Replacing side chains in a minibinder against HigA-1

The target is the antitoxin HigA-1 from Corynebacterium.

Target sequence: MSNSLTTTDTNNHADTEITPAPHPGEILALEFLEPMNLTQYRLAQDIGVAESQISKLIHGKISLTAPLAVRLAAYFGNSAEFWSGIQQSYDLFHARLTIDVSNIPTRKIA

Starting binder: SDDRRIRLYRELGRNLLRQIRNDDPESGFEVIRELLEHALSQANYSPRVRAVAQEKWDEYRRVYPEAVAEEAQ

The two are predicted to dock like this:
Amino acid sequence: MSNSLTTTDTNNHADTEITPAPHPGEILALEFLEPMNLTQYRLAQDIGVAESQISKLIHGKISLTAPLAVRLAAYFGNSAEFWSGIQQSYDLFHARLTIDVSNIPTRKIA
Amino acid sequence: SDDRRIRLYRELGRNLLRQIRNDDPESGFEVIRELLEHALSQANYSPRVRAVAQEKWDEYRRVYPEAVAEEAQ
Repeated sequence: MSNSLTTTDTNNHADTEITPAPHPGEILALEFLEPMNLTQYRLAQDIGVAESQISKLIHGKISLTAPLAVRLAAYFGNSAEFWSGIQQSYDLFHARLTIDVSNIPTRKIA
Repeated sequence: SDDRRIRLYRELGRNLLRQIRNDDPESGFEVIRELLEHALSQANYSPRVRAVAQEKWDEYRRVYPEAVAEEAQ
């Protein structure tokens, strides 16, 4: 089942451990909004998006799109690749939990 | 909260090691670098949170000194 701890054995190799990847909404809330005392409403107003979009992002209900990454990067003074990279890590973490690749052959391309 | 931030920074350390093994170090390093630099720039973070962020930043610099050198100070 999703989110079940399949192995919590001590001394597992790092390559066998599935490391949780935070949703970008958590990063936005915890590392940016909270320490700046910045409300979702003010953020939405300042970057020109609906407050409901910011609320859904923070609650993990929607993905962080490239246009939103560009707006957040401009506002916070960091890179769009920072925001998009968090979303990619989140997506890959969840895809690896649900996609069975045991029957997919590996081919190498020179 | 402090505990959530500390957990996040420790997860970053694990993500770094995983990305080295998967031969995709550059994309993960940009995220980790920016987050830790952000945390270290926050004067209002507690000393406990900043100490963990600094610990992970130092670990990052030891593993990938060339990535830190591109930051150029």

Every structure and outcome here reflects a computed view of the interface, and none is a laboratory measurement.

Trial 1 makes S1H and L35V in the starting binder, our first template. Ser1 forms a backbone hydrogen bond to target Glu34, and Leu35 rests against target Glu31 and Phe82. Do the replacements leave the target bound more firmly?

No, less firmly, the prediction says. The variant has no reliable placement, so its contacts are unknown. Valine may be too short to fill leucine's space, but S1H could also contribute.

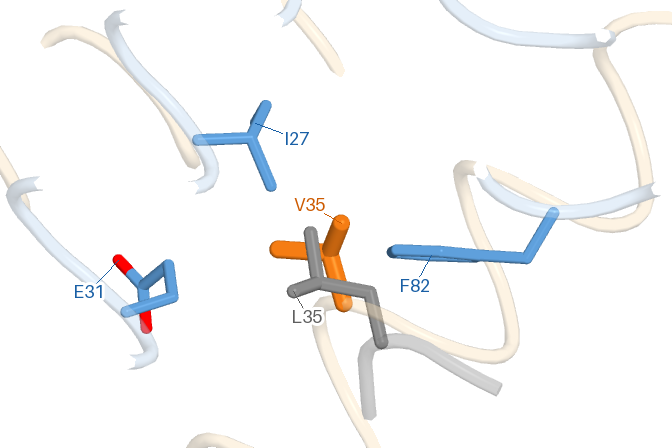
L35V beside target Ile27, Glu31 and Phe82, with the old side chain gray, the new one orange and target residues blue. Here and below, any dashes link polar atoms that lie close in one sampled model; the text counts only contacts that most of the models share.

Trial 2 pairs V31T with H38N in the binder's second helix. Val31 touches target Phe82 and Gly85, while His38 lies against target Glu31 and Phe32 and hydrogen-bonds to the Glu31 backbone. Is there any binding benefit?

None. The pair is a predicted liability, with an uncertain pose. Threonine's hydroxyl may suit the nonpolar surface around target Phe82 poorly, though its effect is not isolated.

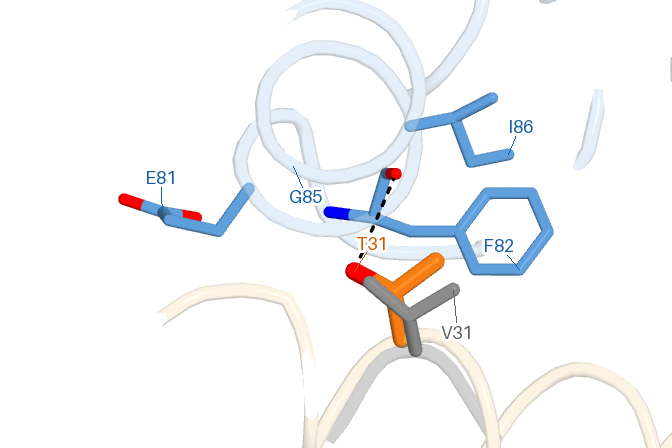
V31T near target Phe82, Gly85 and Ile86.

Trial 3 puts R4F and L8A in the first helix. Arg4 forms a salt bridge with target Glu26 and touches Leu30, and Leu8 sits among target Pro22, Ile27 and Glu31. Does this variant hold on more tightly?

Seemingly not; its modelled grip loosens and no clear pose emerges. Phenylalanine cannot form the salt bridge and alanine lacks leucine's bulk, so either could be responsible.

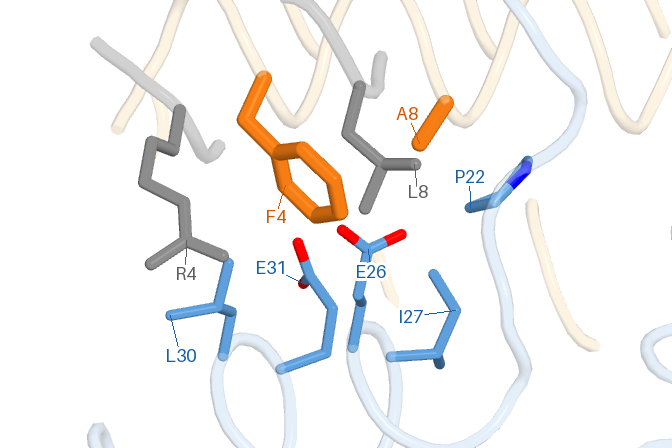
R4F and L8A with target Pro22, Glu26, Ile27 and Leu30.

Trial 4 combines L8M, at that same leucine, with Y9K. Tyr9 leans on target Glu31 and hydrogen-bonds to it. Is the target held more firmly than by the template?

No, predicted binding is far weaker, and the arrangement is unresolved. Although lysine could pair with a glutamate, these two flexible side chains may fail to reproduce the fit of leucine and tyrosine.

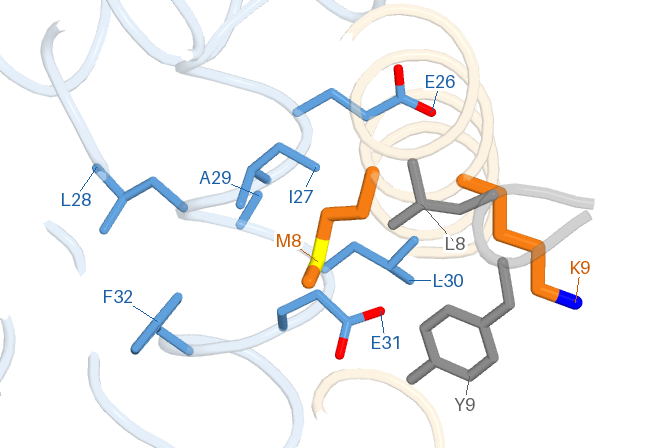
L8M and Y9K, laid onto the earlier design's pose, near target Ile27, Leu30 and Glu31.

Trial 5 brings V31I, H38N and N44S. Val31 meets target Phe82 and Gly85, His38 meets target Glu31 and Phe32, and the loop residue Asn44 hydrogen-bonds to the backbone of target Pro35. Does binding benefit?

Yes, there is a predicted benefit, and this variant becomes the template. Ile31 keeps valine's partners and also reaches target Ile86, while Asn38 only grazes target Glu31 and Ser44 has no lasting contact. Elsewhere, Arg5 gains a salt bridge to target Glu31, Asn15 shifts from target Thr19 to Ala21, and Tyr45 loses its bond to the target Glu31 backbone. Fuller nonpolar packing by isoleucine is a plausible reason, but the credit belongs to the set.

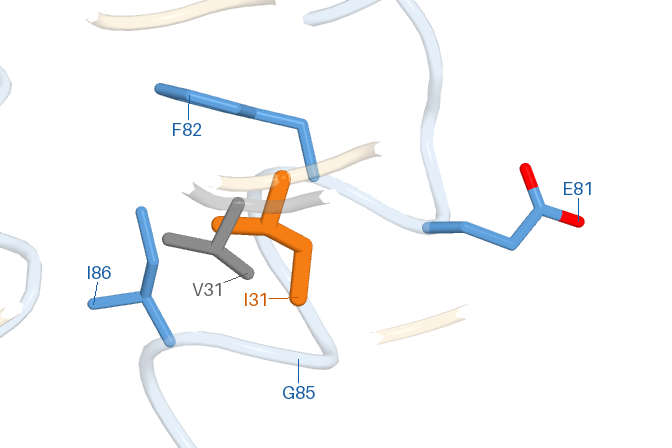
V31I beside target Phe82, Gly85 and Ile86.

Trial 6 makes E11K, L16Q and E34D. Glu11 touches target Thr19, and Leu16 brushes target Ser89. Binder Glu34 rests on target Phe82 and hydrogen-bonds to both the backbone and side chain of Ser79. Does the grip tighten?

Seemingly not; the computed grip loosens greatly, with no dependable pose. Aspartate may fall short of target Ser79, though the charge reversal at 11 or the loss of a hydrophobic residue at 16 could matter too.

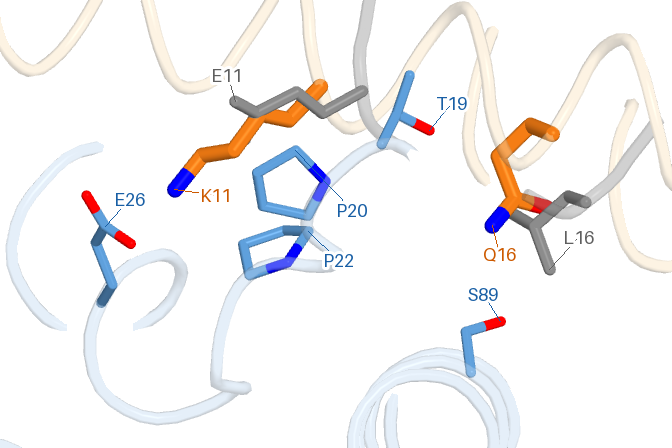
E11K and L16Q with target Thr19, Pro20, Pro22 and Ser89.

Trial 7 tries D3E in the first helix and P65A in the third. Neither Asp3 nor Pro65 consistently touches the target. Do these replacements give a firmer complex?

Yes, a far firmer one in the prediction, and both join the template. Neither new residue has a lasting target contact, so contacts do not explain the gain. Removing a proline may steady the third helix, but that is conjecture.

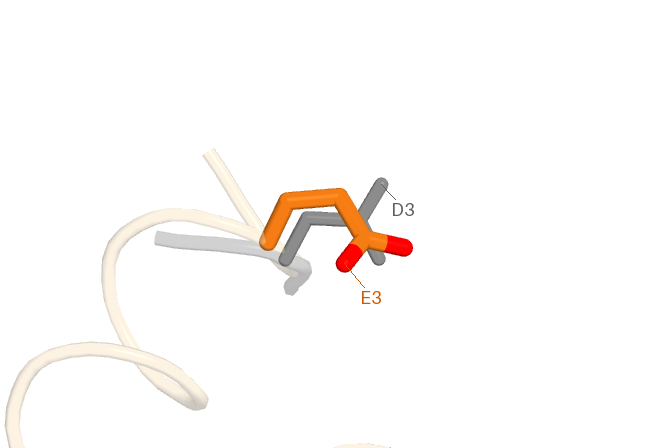
D3E, with no target residue close enough to be drawn.

Trial 8 introduces R4D, R5Y and N38Y. Arg4 pairs with target Glu26. Arg5 forms salt bridges with target Glu31 and Glu34 and bonds to the Leu30 backbone, and Asn38 bonds to the target Glu31 backbone. Is there any gain in binding?

None. The set is a large predicted liability, and the binder cannot be placed with confidence. Removing two positive charges and adding a negative one probably clashes with this acidic target helix, and tyrosine may be too bulky at 38.

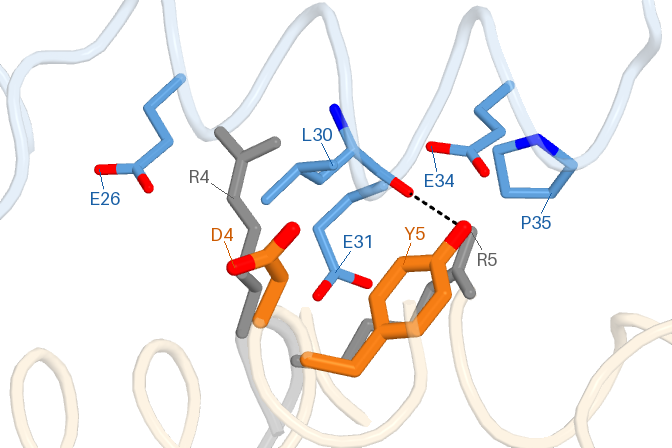
R4D and R5Y near target Glu26, Leu30, Glu31 and Glu34.

Trial 9 makes Q19K, S41R and W57E. Gln19 just reaches target Gln88, while Ser41 and Trp57 have no regular target partner. Does this variant hold on more tightly?

Seemingly yes, and by a wide computed margin, so it becomes the template. Lys19 hydrogen-bonds to target Gln88, and Asn38 now touches target Phe32. Arg41 and Glu57 make no persistent contact. Lysine's reach may help, but the three effects cannot be separated.

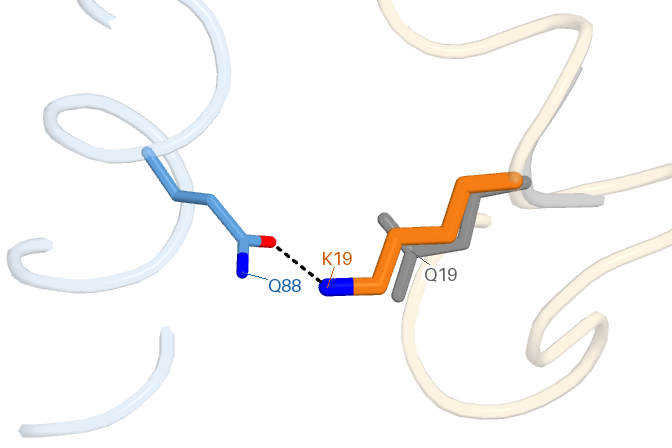
Q19K beside target Gln88.

Trial 10 combines L12V, L36I and A65P. Leu12 nestles against target Pro22 and Ile86, whereas Leu36 and Ala65 have no stable target contact. Is the target bound more firmly?

No, it is expected to be bound far less firmly, and the pose is doubtful. Valine may be too short to span both of leucine's partners, and restoring Pro65 undoes half of trial 7.

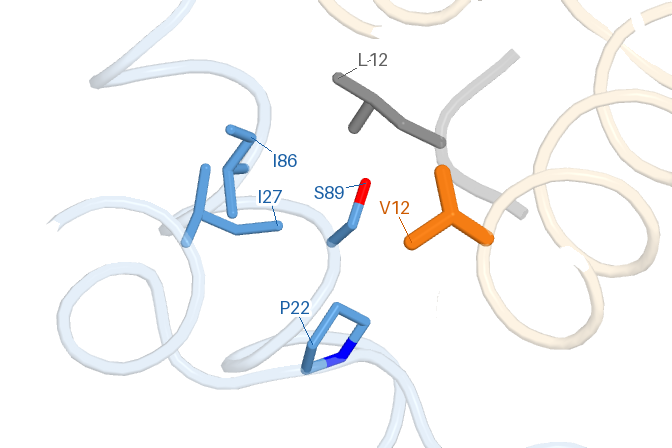
L12V among target Pro22, Ile27, Ile86 and Ser89.

Trial 11 tests S1H, R18A and I31V. Ser1 skims target Leu30, Arg18 lies against target Arg96 despite their like charges, and Ile31 covers target Phe82, Gly85 and Ile86. Is there any binding benefit?

None. The prediction marks it as a liability. His1 gains target Leu30 and Glu34, and Leu35 gains target Ile27, but Ala18 loses contact, Val31 retains only target Phe82, and Glu11 leaves target Pro22. Thinner packing at 31 would agree with trial 5, though neither trial isolates it.

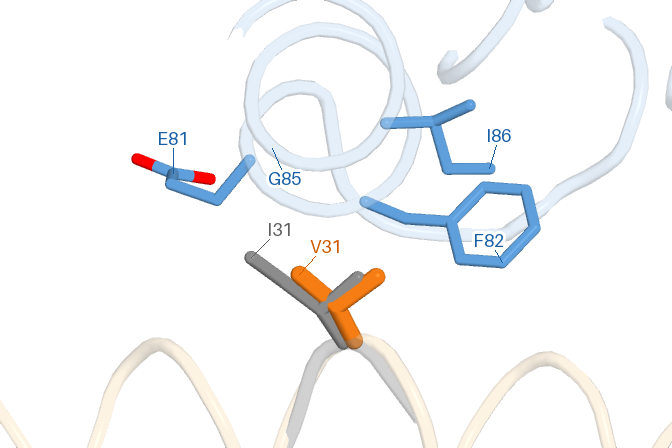
I31V near target Phe82, Gly85 and Ile86.

Trial 12 places L8W, E11T and N15T along the first helix. Leu8 touches target Pro22, Ile27 and Glu31, and Glu11 touches target Thr19, Pro20 and Pro22. Asn15 meets target Ala21 and bonds to the backbones of Thr19 and Pro20. Is the hold any tighter?

Seemingly not; the modelled hold slackens greatly. Trp8 lies on target Glu26, Ile27 and Leu30 and bonds to Glu31, leaving Pro22. Thr11 keeps only target Thr19, and Thr15 keeps just the Pro20 bond of the original pair. Among other shifts, Arg4 loses its salt bridge and Leu12 trades target Ile86 for Ile27. The large ring may displace its neighbours while the threonines engage the target loop less fully.

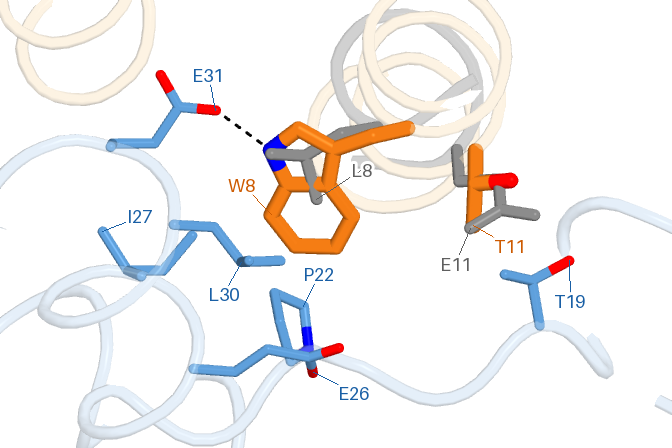
L8W and E11T, with the old binder laid onto the new pose, near target Thr19, Pro22, Glu26 and Ile27.

Trial 13 makes R18T, E34R and Q42D. Arg18 adjoins target Arg96, binder Glu34 bonds twice to target Ser79, and Gln42 rests on target Pro35. Do the replacements secure the target more firmly?

No, far less firmly, as computed. Arg34 lies against target Phe32 and Phe82 without the Ser79 bonds, Thr18 only grazes target Thr16, and Asp42 has no regular partner. Glu11 also loses target Thr19 and Pro22. Together with trial 6, this suggests that glutamate's length and ability to accept hydrogen bonds both matter at 34.

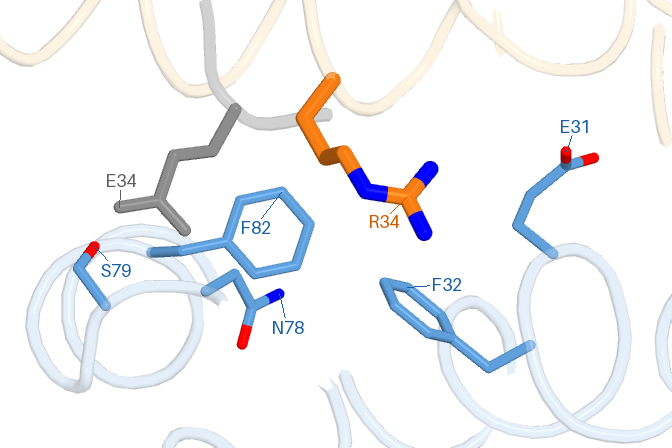
E34R with target Phe32, Ser79 and Phe82.

Trial 14 brings R5M, E11D and Y45L. Arg5 engages target Leu30, Glu31 and Glu34, and Glu11 lies along target Thr19, Pro20 and Pro22. Tyr45 bonds to target Glu31 and touches Pro35. Does binding gain anything?

Nothing. The predicted cost is large. Met5 keeps only target Leu30, Asp11 loses target Pro22, and Leu45 makes no lasting contact. Asn38 and Gln42 form new hydrogen bonds to target Glu31, which apparently cannot make up for the lost salt bridges and tyrosine hydroxyl.

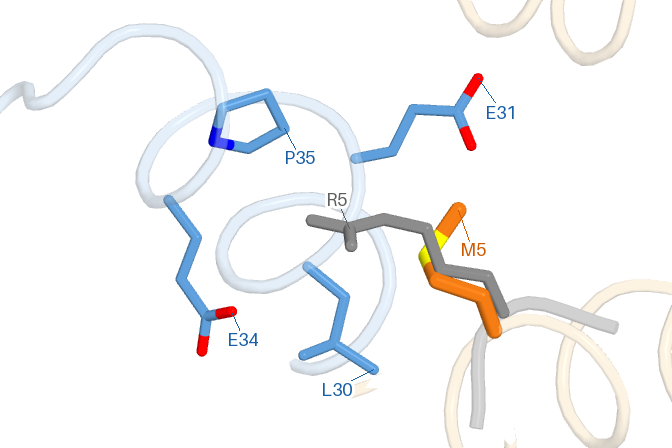
R5M beside target Leu30, Glu31 and Glu34.

Trial 15 pairs L12S with K19Q. Leu12 spans target Pro22 and Ile86, and Lys19 bonds to target Gln88. Does this variant cling more tightly?

Seemingly not; its expected grip is much looser. Ser12 touches only target Pro22, Gln19 bonds to target Ser89 instead, and Glu11 slips off target Pro22. A small polar residue probably leaves the nonpolar site at 12 underfilled, and reversing part of trial 9 may add to the loss.

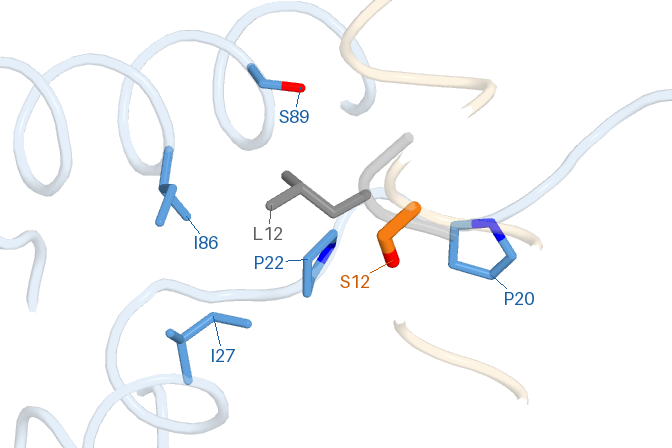
L12S among target Pro22, Ile27 and Ile86.

Trial 16 tries L8Y, R18E and L35Y. Leu8 contacts target Pro22, Ile27 and Glu31, Arg18 sits by target Arg96, and Leu35 contacts target Glu31 and Phe82. Is binding firmer than with the template?

No, it is predicted to be far weaker, with no trustworthy pose. Glutamate could attract target Arg96, but any such gain may be outweighed by crowding two tyrosines into spaces that fit leucine.

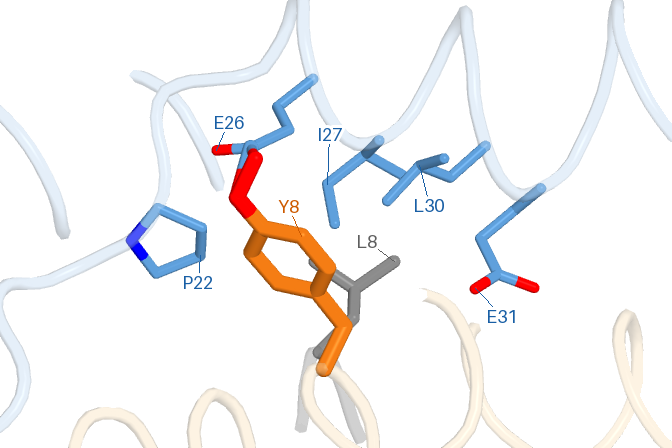
L8Y near target Pro22, Ile27, Leu30 and Glu31.

Trial 17 combines L35F, N38H and Y60A. Leu35 touches target Glu31 and Phe82, and Asn38 bonds to the target Glu31 backbone and touches Phe32. Tyr60, in the third helix, has no consistent target contact. Is there any benefit to binding?

None. It is a large liability in the prediction. Phe35 adds target Ile27, His38 keeps asparagine's contacts and Ala60 gains none, but Ile31 loses target Ile86 and Gln42 loses target Pro35. The larger residues may nudge the second helix aside, or losing Tyr60 may weaken the binder's fold.

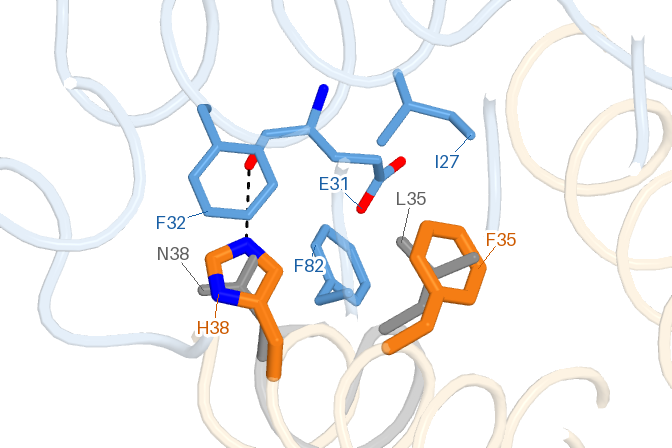
L35F and N38H with target Ile27, Glu31, Phe32 and Phe82.

Trial 18 makes N15F and Q42V. Asn15 hydrogen-bonds to the target backbone at Thr19 and Pro20 and touches Ala21, while Gln42 meets target Pro35. Does the variant hold on more tightly?

Seemingly not; its computed grip weakens sharply. Phe15 touches target Thr19, Pro20, Ala21 and Phe93 but forms neither hydrogen bond. Val42 keeps target Pro35, and Glu11 loses target Pro22. Broader packing is probably a poor exchange for satisfying the loop's polar backbone.

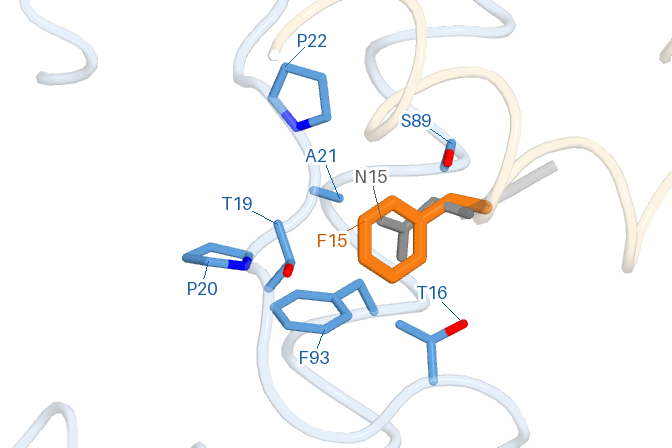
N15F beside target Thr19, Pro20, Ala21 and Phe93.

The best design overall is the template from trial 9, which carries D3E, Q19K, V31I, H38N, S41R, N44S, W57E and P65A. Its interface is modelled with confidence, and it is predicted to bind far better than the starting binder.

Final sequence: SDERRIRLYRELGRNLLRKIRNDDPESGFEIIRELLENALRQASYSPRVRAVAQEKEDEYRRVYAEAVAEEAQ

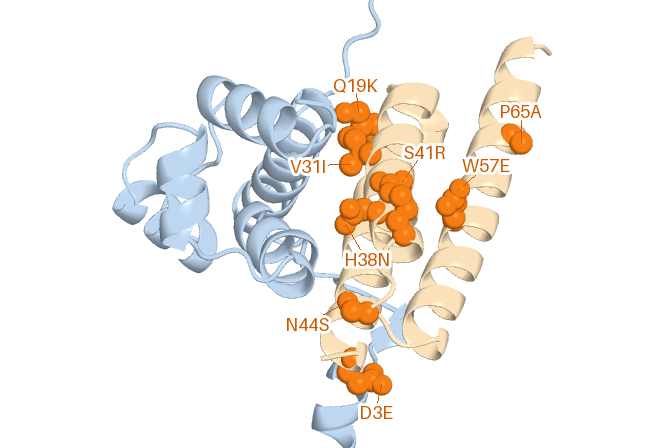
The final complex, with the target pale blue, the binder pale orange and side chains that differ from the start as orange spheres.

Because every trial changes several residues, the preferences at single positions are inferences. The predictions favor a binder that meets the acidic target helix at Glu26, Glu31 and Glu34 with arginines at 4 and 5 and hydrogen-bonding tyrosines at 9 and 45. They favor medium-sized aliphatic side chains, namely Leu8, Leu12, Ile31 and Leu35, over target Pro22, Ile27, Phe82 and Ile86. Around these they favor polar groups with suitable reach: Asn15 for the target backbone at Thr19 and Pro20, Lys19 for target Gln88, binder Glu34 for target Ser79, and Asn38 for the target Glu31 backbone. Binder Glu11 and Arg14 complete the contact with the target loop from Glu17 to Pro22.

The predictions argue against shrinking the aliphatic residues or making them aromatic, removing the positive charges at 4 and 5, trading hydrogen bonds for bulk, and placing proline at 65 in the binder's third helix.